A binder for this site on the anti-sigma F factor antagonist faces a mixed chemical problem: aromatic and aliphatic side chains lie among lysines, a histidine and exposed backbone, so covering the greasy parts risks burying polar groups without partners. The binder here is an antibody Fv. Nothing is measured; every structure and outcome comes from computational prediction.

Target sequence: MVITTLINKGVLVVRVDGELDMHVTDDFRNTLDKCMDNTGIKEVILNLQRVEFIDSSGIGAILGRYKKIHFMGGSLCIVGIQPVVMRIFELSGLFKIIKTYPTETDAFTCL

Starting design: VH: QVQLVQSGAEVKKPGASVKVSCKASGYDFLGYPMHWVRQAPGQGLEWMGYIYSYLELEKYNEKFRGKATMTSDTSASTAYMELSSLRSDDTAVYYCARELGGQKSFDYWGQGTTVTVSS VL: DIVMTQSPSTLSASVGDRVTITCKASQDIRRFLAWYQQKPGKAPKLLISDKGRLQSGVPSRFSGSGSGTEFTLTISSLQPDDFATYFCQQLRSTPWTFGQGTKLEIK

Predicted starting complex, target first:
Amino acid sequence: MVITTLINKGVLVVRVDGELDMHVTDDFRNTLDKCMDNTGIKEVILNLQRVEFIDSSGIGAILGRYKKIHFMGGSLCIVGIQPVVMRIFELSGLFKIIKTYPTETDAFTCL
Amino acid sequence: QVQLVQSGAEVKKPGASVKVSCKASGYDFLGYPMHWVRQAPGQGLEWMGYIYSYLELEKYNEKFRGKATMTSDTSASTAYMELSSLRSDDTAVYYCARELGGQKSFDYWGQGTTVTVSS
Amino acid sequence: DIVMTQSPSTLSASVGDRVTITCKASQDIRRFLAWYQQKPGKAPKLLISDKGRLQSGVPSRFSGSGSGTEFTLTISSLQPDDFATYFCQQLRSTPWTFGQGTKLEIK
């Protein structure tokens, strides 16, 4: 798993490449927290366009970050969820609480 | 259709407590934070805090920490706010309000509950 | 806490008038501001969300503009139903503070 972060117009864009599973959830969590702490930014776009596998631990890590961001008064949305991982997002109920978009551009239009 | 129905008006003496209820219908109660807002007579609106049942998360305006306790009964789709150690300056209308999904603003409000504290 | 200051506190106008209500934030809130209408004895009603969207069922004569620290609510042609108190609310940082309100009265 590789995480790339950038700042665009006061928004933290987090791009994940690889598998988001129990082996990497601590890394994912720590990377996001460090970026938010260092920048003071609480508006987050999570880009999963290059994620072809996610397990229940990965879903839990996303939900844990959503909880933290919401508590901070920020917002989190997700872009680029691939069809191959769509089912675990549906079963988790994540779509009921976290807004999703096809692309980063679409998310920026709605932020 | 989304509806928030609050419990009826309360008259209390100083030092008592009161528990206001807000029954939600027409949506998935778990998935939307429920906020509480007060309005003292002739005054503006003041945000008190929220409960987010899906996340098991509460957040309080620090002004009301220790005064207000926010809880929910998810099986009854009902949010509660308890005010303790009531004083005359707690006299107000108390509203519950739903956070708009994916946004922070409040799209549906209860009718309000008047709490009057007098000796 | 971010202080929201509305002006004017009271506005007298006639049916058909164009009215503007201003809300100033004590610090940069970007676009995170909502507008509410409240009639006597009633709960507030959301007019414009913190994403700048006019809510369903709200007449198109209502519009919001601004970013940063200055925001305006405009009613292009005042109708009898529009006489109410209007509140802004910042949604950038908790606590979610409201402006003190602007009472719009019939002239």

Numbering is sequential along each chain. Each variant is made from, and compared with, the template, the best design so far.

Problem: Is the variant with heavy-chain Y to F at position 52 and E to I at position 58 going to bind worse?

Solution: Yes, worse, the prediction says. In CDR-H2, F52 still lies against target Y66, H70 and I97 but cannot hydrogen-bond to Y66, while position 58 only grazes target F71 either way. Heavy-chain P33 also loses contact with target H70. Neither change can be blamed alone.

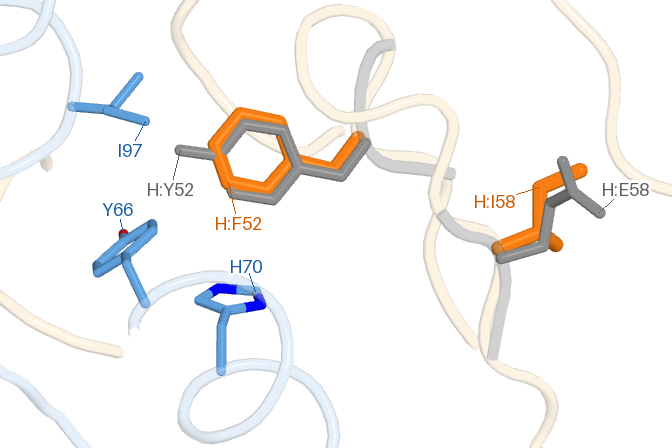
Heavy-chain Y to F at 52 and E to I at 58, old side chains gray and new orange, with target Y66, H70 and I97 in blue. Throughout, dashed lines are the polar contacts of just the one model drawn; only those that persist from model to model count as bonds in the text.

Problem: With heavy-chain Y to F at position 54 and E to Q at position 99, is binding tightened or loosened?

Solution: Greatly loosened, by the look of the prediction. In the template, Y54 in CDR-H2 rests on target I97, and E99 in CDR-H3 hydrogen-bonds to target H70. An amide may partner histidine less well than a carboxylate, but the variant has no reliable pose to check.

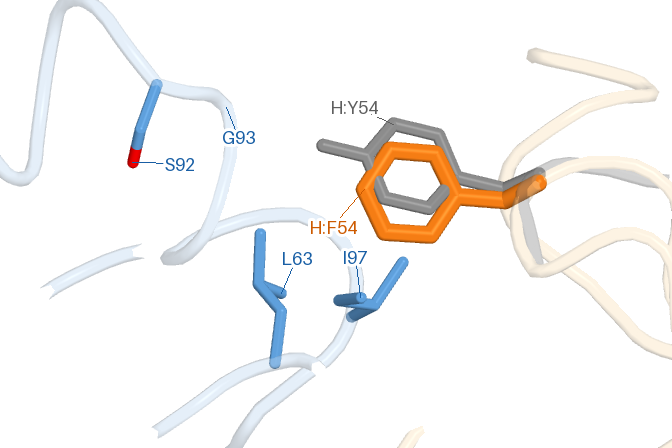
Heavy-chain Y to F at 54, overlaid on the template's pose, with target L63, S92, G93 and I97.

Problem: Would heavy-chain P to E at position 33 and Y to I at position 54 give me a better binder?

Solution: No, a far worse one is predicted, with no dependable placement. The changes replace two rings: P33 in CDR-H1, against target H70, and Y54, against target I97. Either the added charge or the altered shapes could spoil the fit.

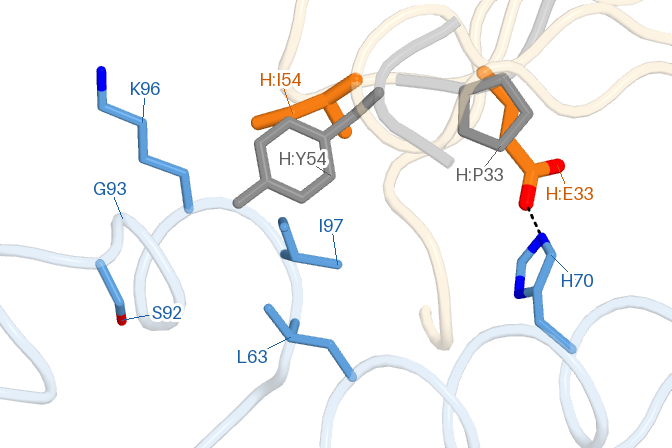
Heavy-chain P to E at 33 and Y to I at 54, with target H70, G93, K96 and I97.

Problem: Is the variant with heavy-chain L to R at position 55 and light-chain R to L at position 53 going to bind worse?

Solution: Yes, much worse as modelled, and its pose is uncertain. Heavy-chain L55 in CDR-H2 sits against target Y66 and K67, where arginine might be repelled by the lysine. Light-chain R53 in CDR-L2 only brushes target C110, though its change may also matter.

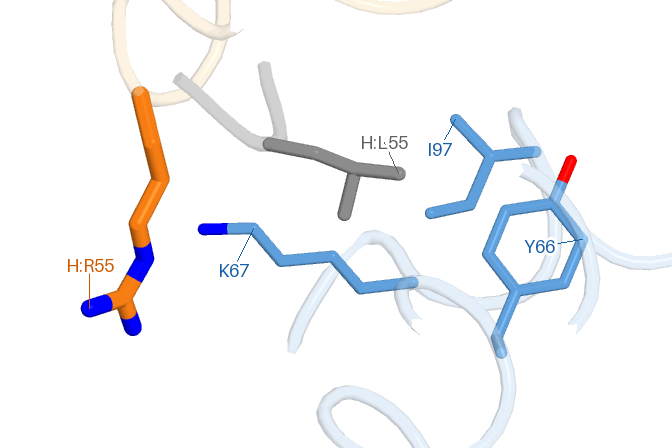
Heavy-chain L to R at 55, overlaid on the template's pose, with target Y66, K67 and I97.

Problem: With heavy-chain L to D at position 57 and light-chain R to F at position 30, is binding tightened or loosened?

Solution: Sharply loosened in the prediction, which settles on no clear arrangement. Heavy-chain L57 in CDR-H2 covers target K67 and F71; light-chain R30 in CDR-L1 hydrogen-bonds to the backbone of target K9 and G10. Both swaps seem mismatched, since aspartate offers little greasy surface and a phenyl ring lacks arginine's donors.

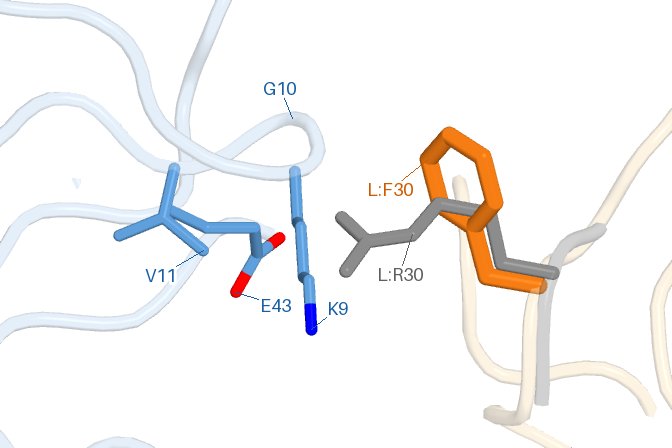
Light-chain R to F at 30, overlaid on the template's pose, with target K9, G10, V11 and E43.

Problem: Would heavy-chain Y to F at both positions 52 and 54 give me a better binder?

Solution: Yes, a better one is predicted, and it becomes the template. F52 keeps its packing without the hydrogen bond to target Y66, while F54 reaches target G93 and K96 as well as I97. Heavy-chain L55 gains target I97, and light-chain R53 hydrogen-bonds to the backbone of target T109. Shedding the hydroxyls may let CDR-H2 settle closer.

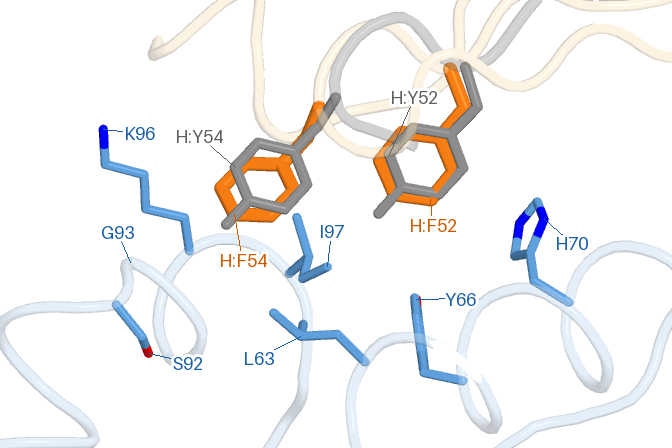
Heavy-chain Y to F at 52 and 54, with target Y66, H70, G93, K96 and I97.

Problem: Is the variant with heavy-chain Y to W at position 50 going to bind worse?

Solution: Yes, far worse, as computed. Y50 in CDR-H2 both touches and hydrogen-bonds to target H70. Tryptophan adds contact with target F71 but loses that bond, and heavy-chain L55 loses target I97 and its backbone hydrogen bond with target K67. The larger ring probably displaces the loop.

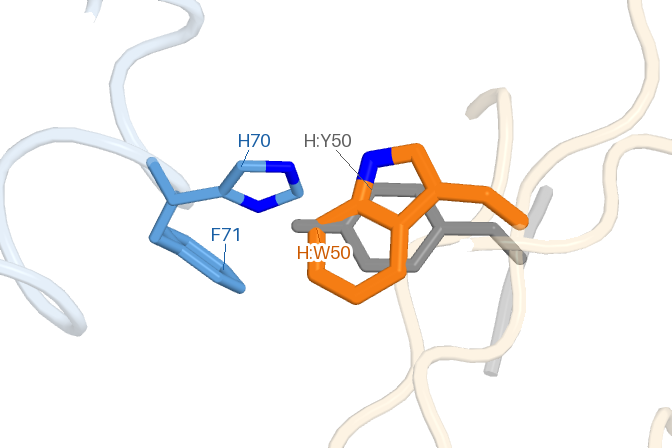
Heavy-chain Y to W at 50, with target H70 and F71.

Problem: With heavy-chain F to W at position 52, is binding tightened or loosened?

Solution: Much loosened, going by the prediction. F52 nestles among target Y66, H70 and I97. The double ring may be too bulky for that space, although no trustworthy pose confirms it.

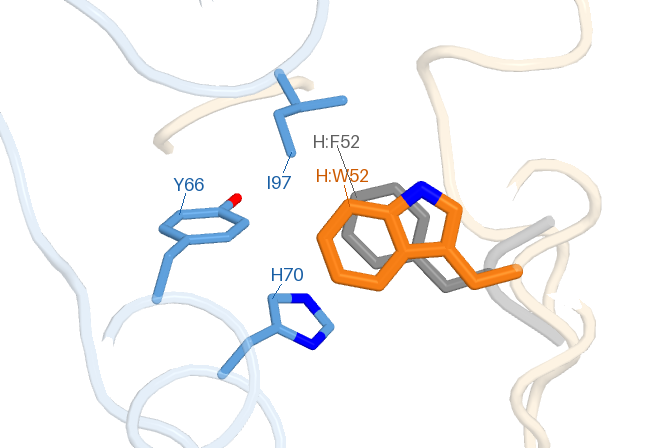
Heavy-chain F to W at 52, overlaid on the template's pose, with target Y66, H70 and I97.

Problem: Would heavy-chain L to V at position 55 give me a better binder?

Solution: No, a worse one is expected. Valine keeps the contacts with target Y66 and K67 but seems too short to reach I97. Light-chain R53 also loses its hydrogen bond to target T109.

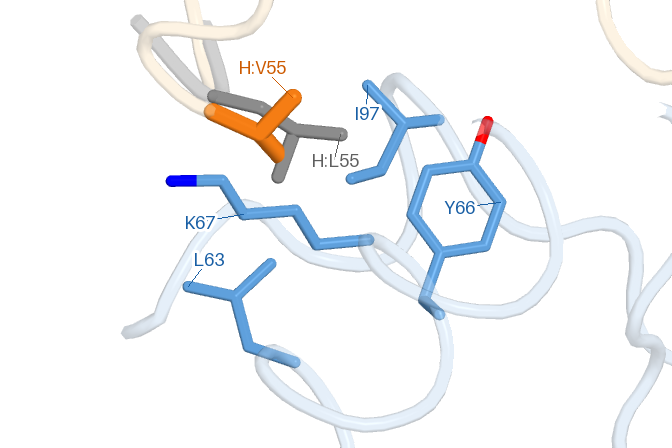
Heavy-chain L to V at 55, with target L63, Y66, K67 and I97.

Problem: Is the variant with light-chain R to T at position 53 and W to D at position 96 going to bind worse?

Solution: Yes, far worse in the prediction, with its placement unresolved. Threonine may fall short of the target T109 backbone that R53 bonds to, and in CDR-L3 aspartate replaces a broad ring lying over target G73. Either loss could be responsible.

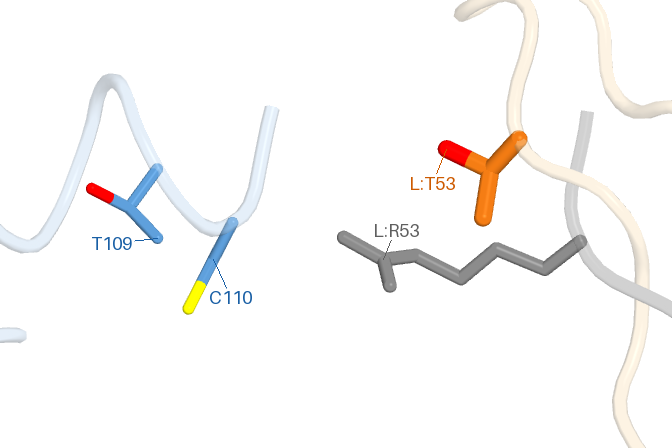
Light-chain R to T at 53, with target T109 and C110.

Problem: With heavy-chain F to M at position 52 and light-chain F to K at position 32, is binding tightened or loosened?

Solution: Greatly loosened, as modelled, and no firm pose emerges. Flexible chains replace the rings of heavy-chain F52, against target Y66, H70 and I97, and light-chain F32 in CDR-L1, against target E43. Lysine could in principle pair with that glutamate, but lost ring packing may outweigh any attraction.

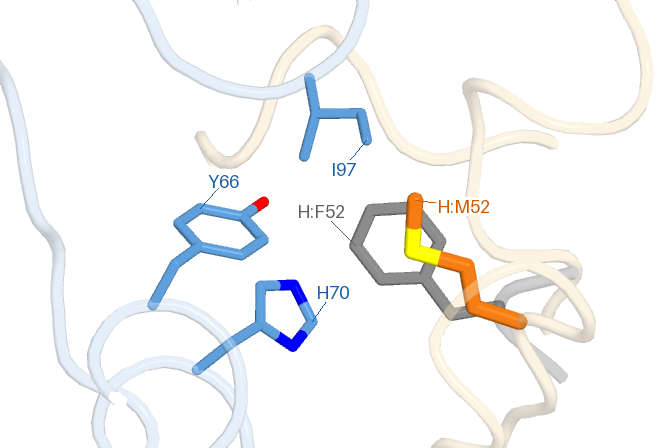
Heavy-chain F to M at 52, with target Y66, H70 and I97.

Problem: Would heavy-chain F to Q at position 52 give me a better binder?

Solution: No, a much worse one is predicted. Its contacts cannot be read reliably, but a polar amide is presumably a poor substitute for a flat, nonpolar face among target Y66, H70 and I97.

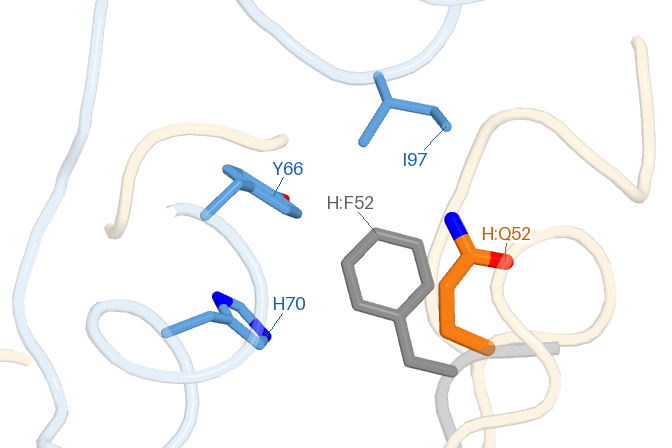
Heavy-chain F to Q at 52, with target Y66, H70 and I97.

Problem: Is the variant with heavy-chain G to F at position 101 going to bind worse?

Solution: No, better, according to the prediction, and it becomes the template. G101 in CDR-H3 scarcely reaches target K99, whereas phenylalanine lies along target K96, I97, I98 and K99. Filling this space apparently outweighs two losses: heavy-chain F54's contact with target K96 and light-chain R53's bond to target T109.

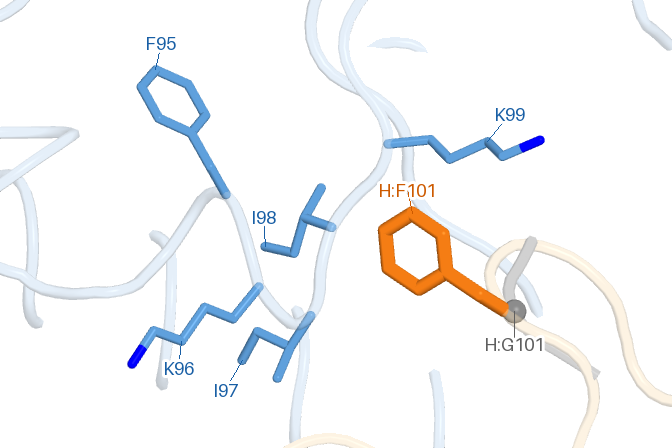
Heavy-chain G to F at 101, with target F95 through K99.

Problem: With heavy-chain F to E at position 54 and light-chain R to K at position 53, is binding tightened or loosened?

Solution: Severely loosened, by the look of the model, which finds no convincing pose. Glutamate puts a charge where heavy-chain F54 meets target G93 and I97, probably a costly place to shed water. Lysine keeps the charge of light-chain R53, which now hydrogen-bonds to the backbone of target C110, but is not necessarily harmless.

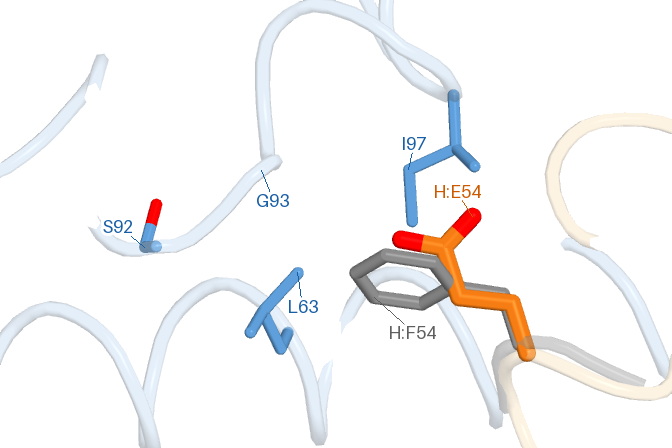
Heavy-chain F to E at 54, overlaid on the template's pose, with target L63, S92, G93 and I97.

Problem: Would heavy-chain E to D at position 56 and E to Q at position 99 give me a better binder?

Solution: No, a far worse one is expected. Position 56 in CDR-H2 only skims target K67 either way, but Q99 loses the hydrogen bond to target H70. Heavy-chain F101 slips off target I98, while light-chain K51 gains contact with target C110. Both variants carrying Q99 fare badly, which suggests, without isolating it, that the carboxylate matters.

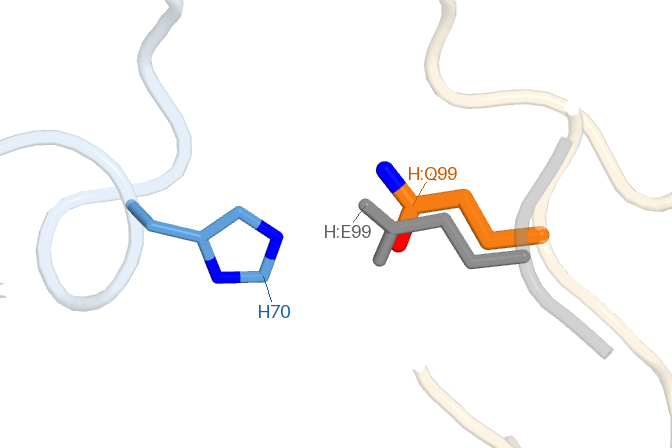
Heavy-chain E to Q at 99, with target H70.

Problem: Is the variant with heavy-chain G to A at position 31 and E to I at position 58 going to bind worse?

Solution: No, better, as computed, and both changes join the template. G31 in CDR-H1 hardly meets target K96 and I97, whereas alanine, one methyl larger, rests against K96. Position 58 still only grazes target F71. The contacts point toward alanine, but the credit cannot be divided.

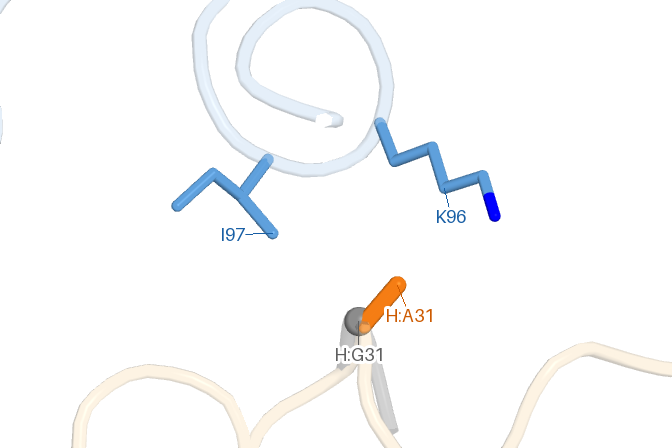
Heavy-chain G to A at 31, with target K96 and I97.

Problem: With heavy-chain A to E at position 31 and F to D at position 101, is binding tightened or loosened?

Solution: Much loosened, the prediction indicates. E31 still touches target K96, and D101 forms a salt bridge with target K99 but gives up K96, I97 and I98. Heavy-chain D28 also loses its salt bridge to target K96. The new charge pair seems unable to repay these losses.

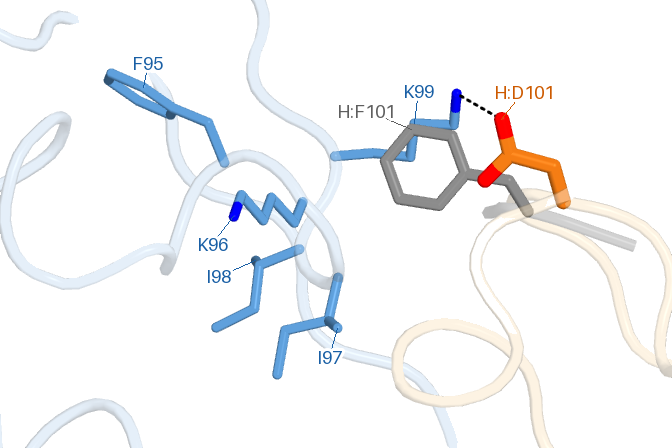
Heavy-chain F to D at 101, with target F95 through K99.

The best design carries heavy-chain G to A at position 31, Y to F at positions 52 and 54, E to I at position 58 and G to F at position 101. It is predicted to bind far better than the start, with a confidently modelled interface.

Final design: VH: QVQLVQSGAEVKKPGASVKVSCKASGYDFLAYPMHWVRQAPGQGLEWMGYIFSFLELIKYNEKFRGKATMTSDTSASTAYMELSSLRSDDTAVYYCARELFGQKSFDYWGQGTTVTVSS VL: DIVMTQSPSTLSASVGDRVTITCKASQDIRRFLAWYQQKPGKAPKLLISDKGRLQSGVPSRFSGSGSGTEFTLTISSLQPDDFATYFCQQLRSTPWTFGQGTKLEIK

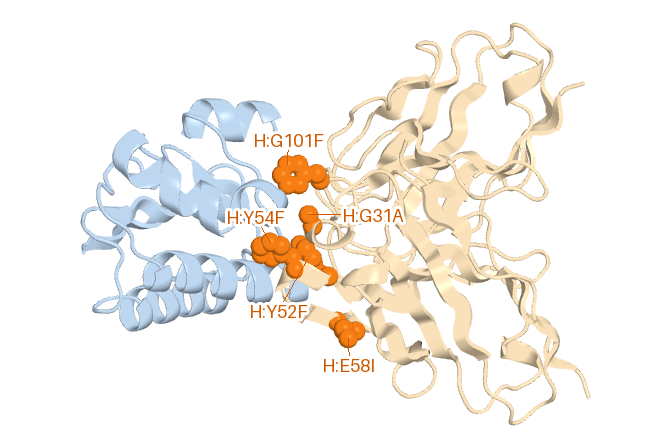
The final complex, target pale blue and binder pale orange, with side chains that differ from the start as orange spheres.

The predictions favor closely fitting nonpolar side chains around target Y66 and K96 through K99: phenylalanine at heavy-chain 52, 54 and 101, leucine at 55 and probably alanine at 31. They also favor keeping polar partners, with heavy-chain Y50 and E99 hydrogen-bonding to target H70 and heavy-chain D28 pairing with target K96. Heavy-chain P33 and L57 and light-chain R30, F32 and W96 extend the interface and appear worth retaining, though none is changed alone.

The modelled results argue against tryptophan at heavy-chain 50 or 52, a shorter side chain at 55, and trading packing residues for polar or charged ones, even when an opposite charge lies nearby on the target.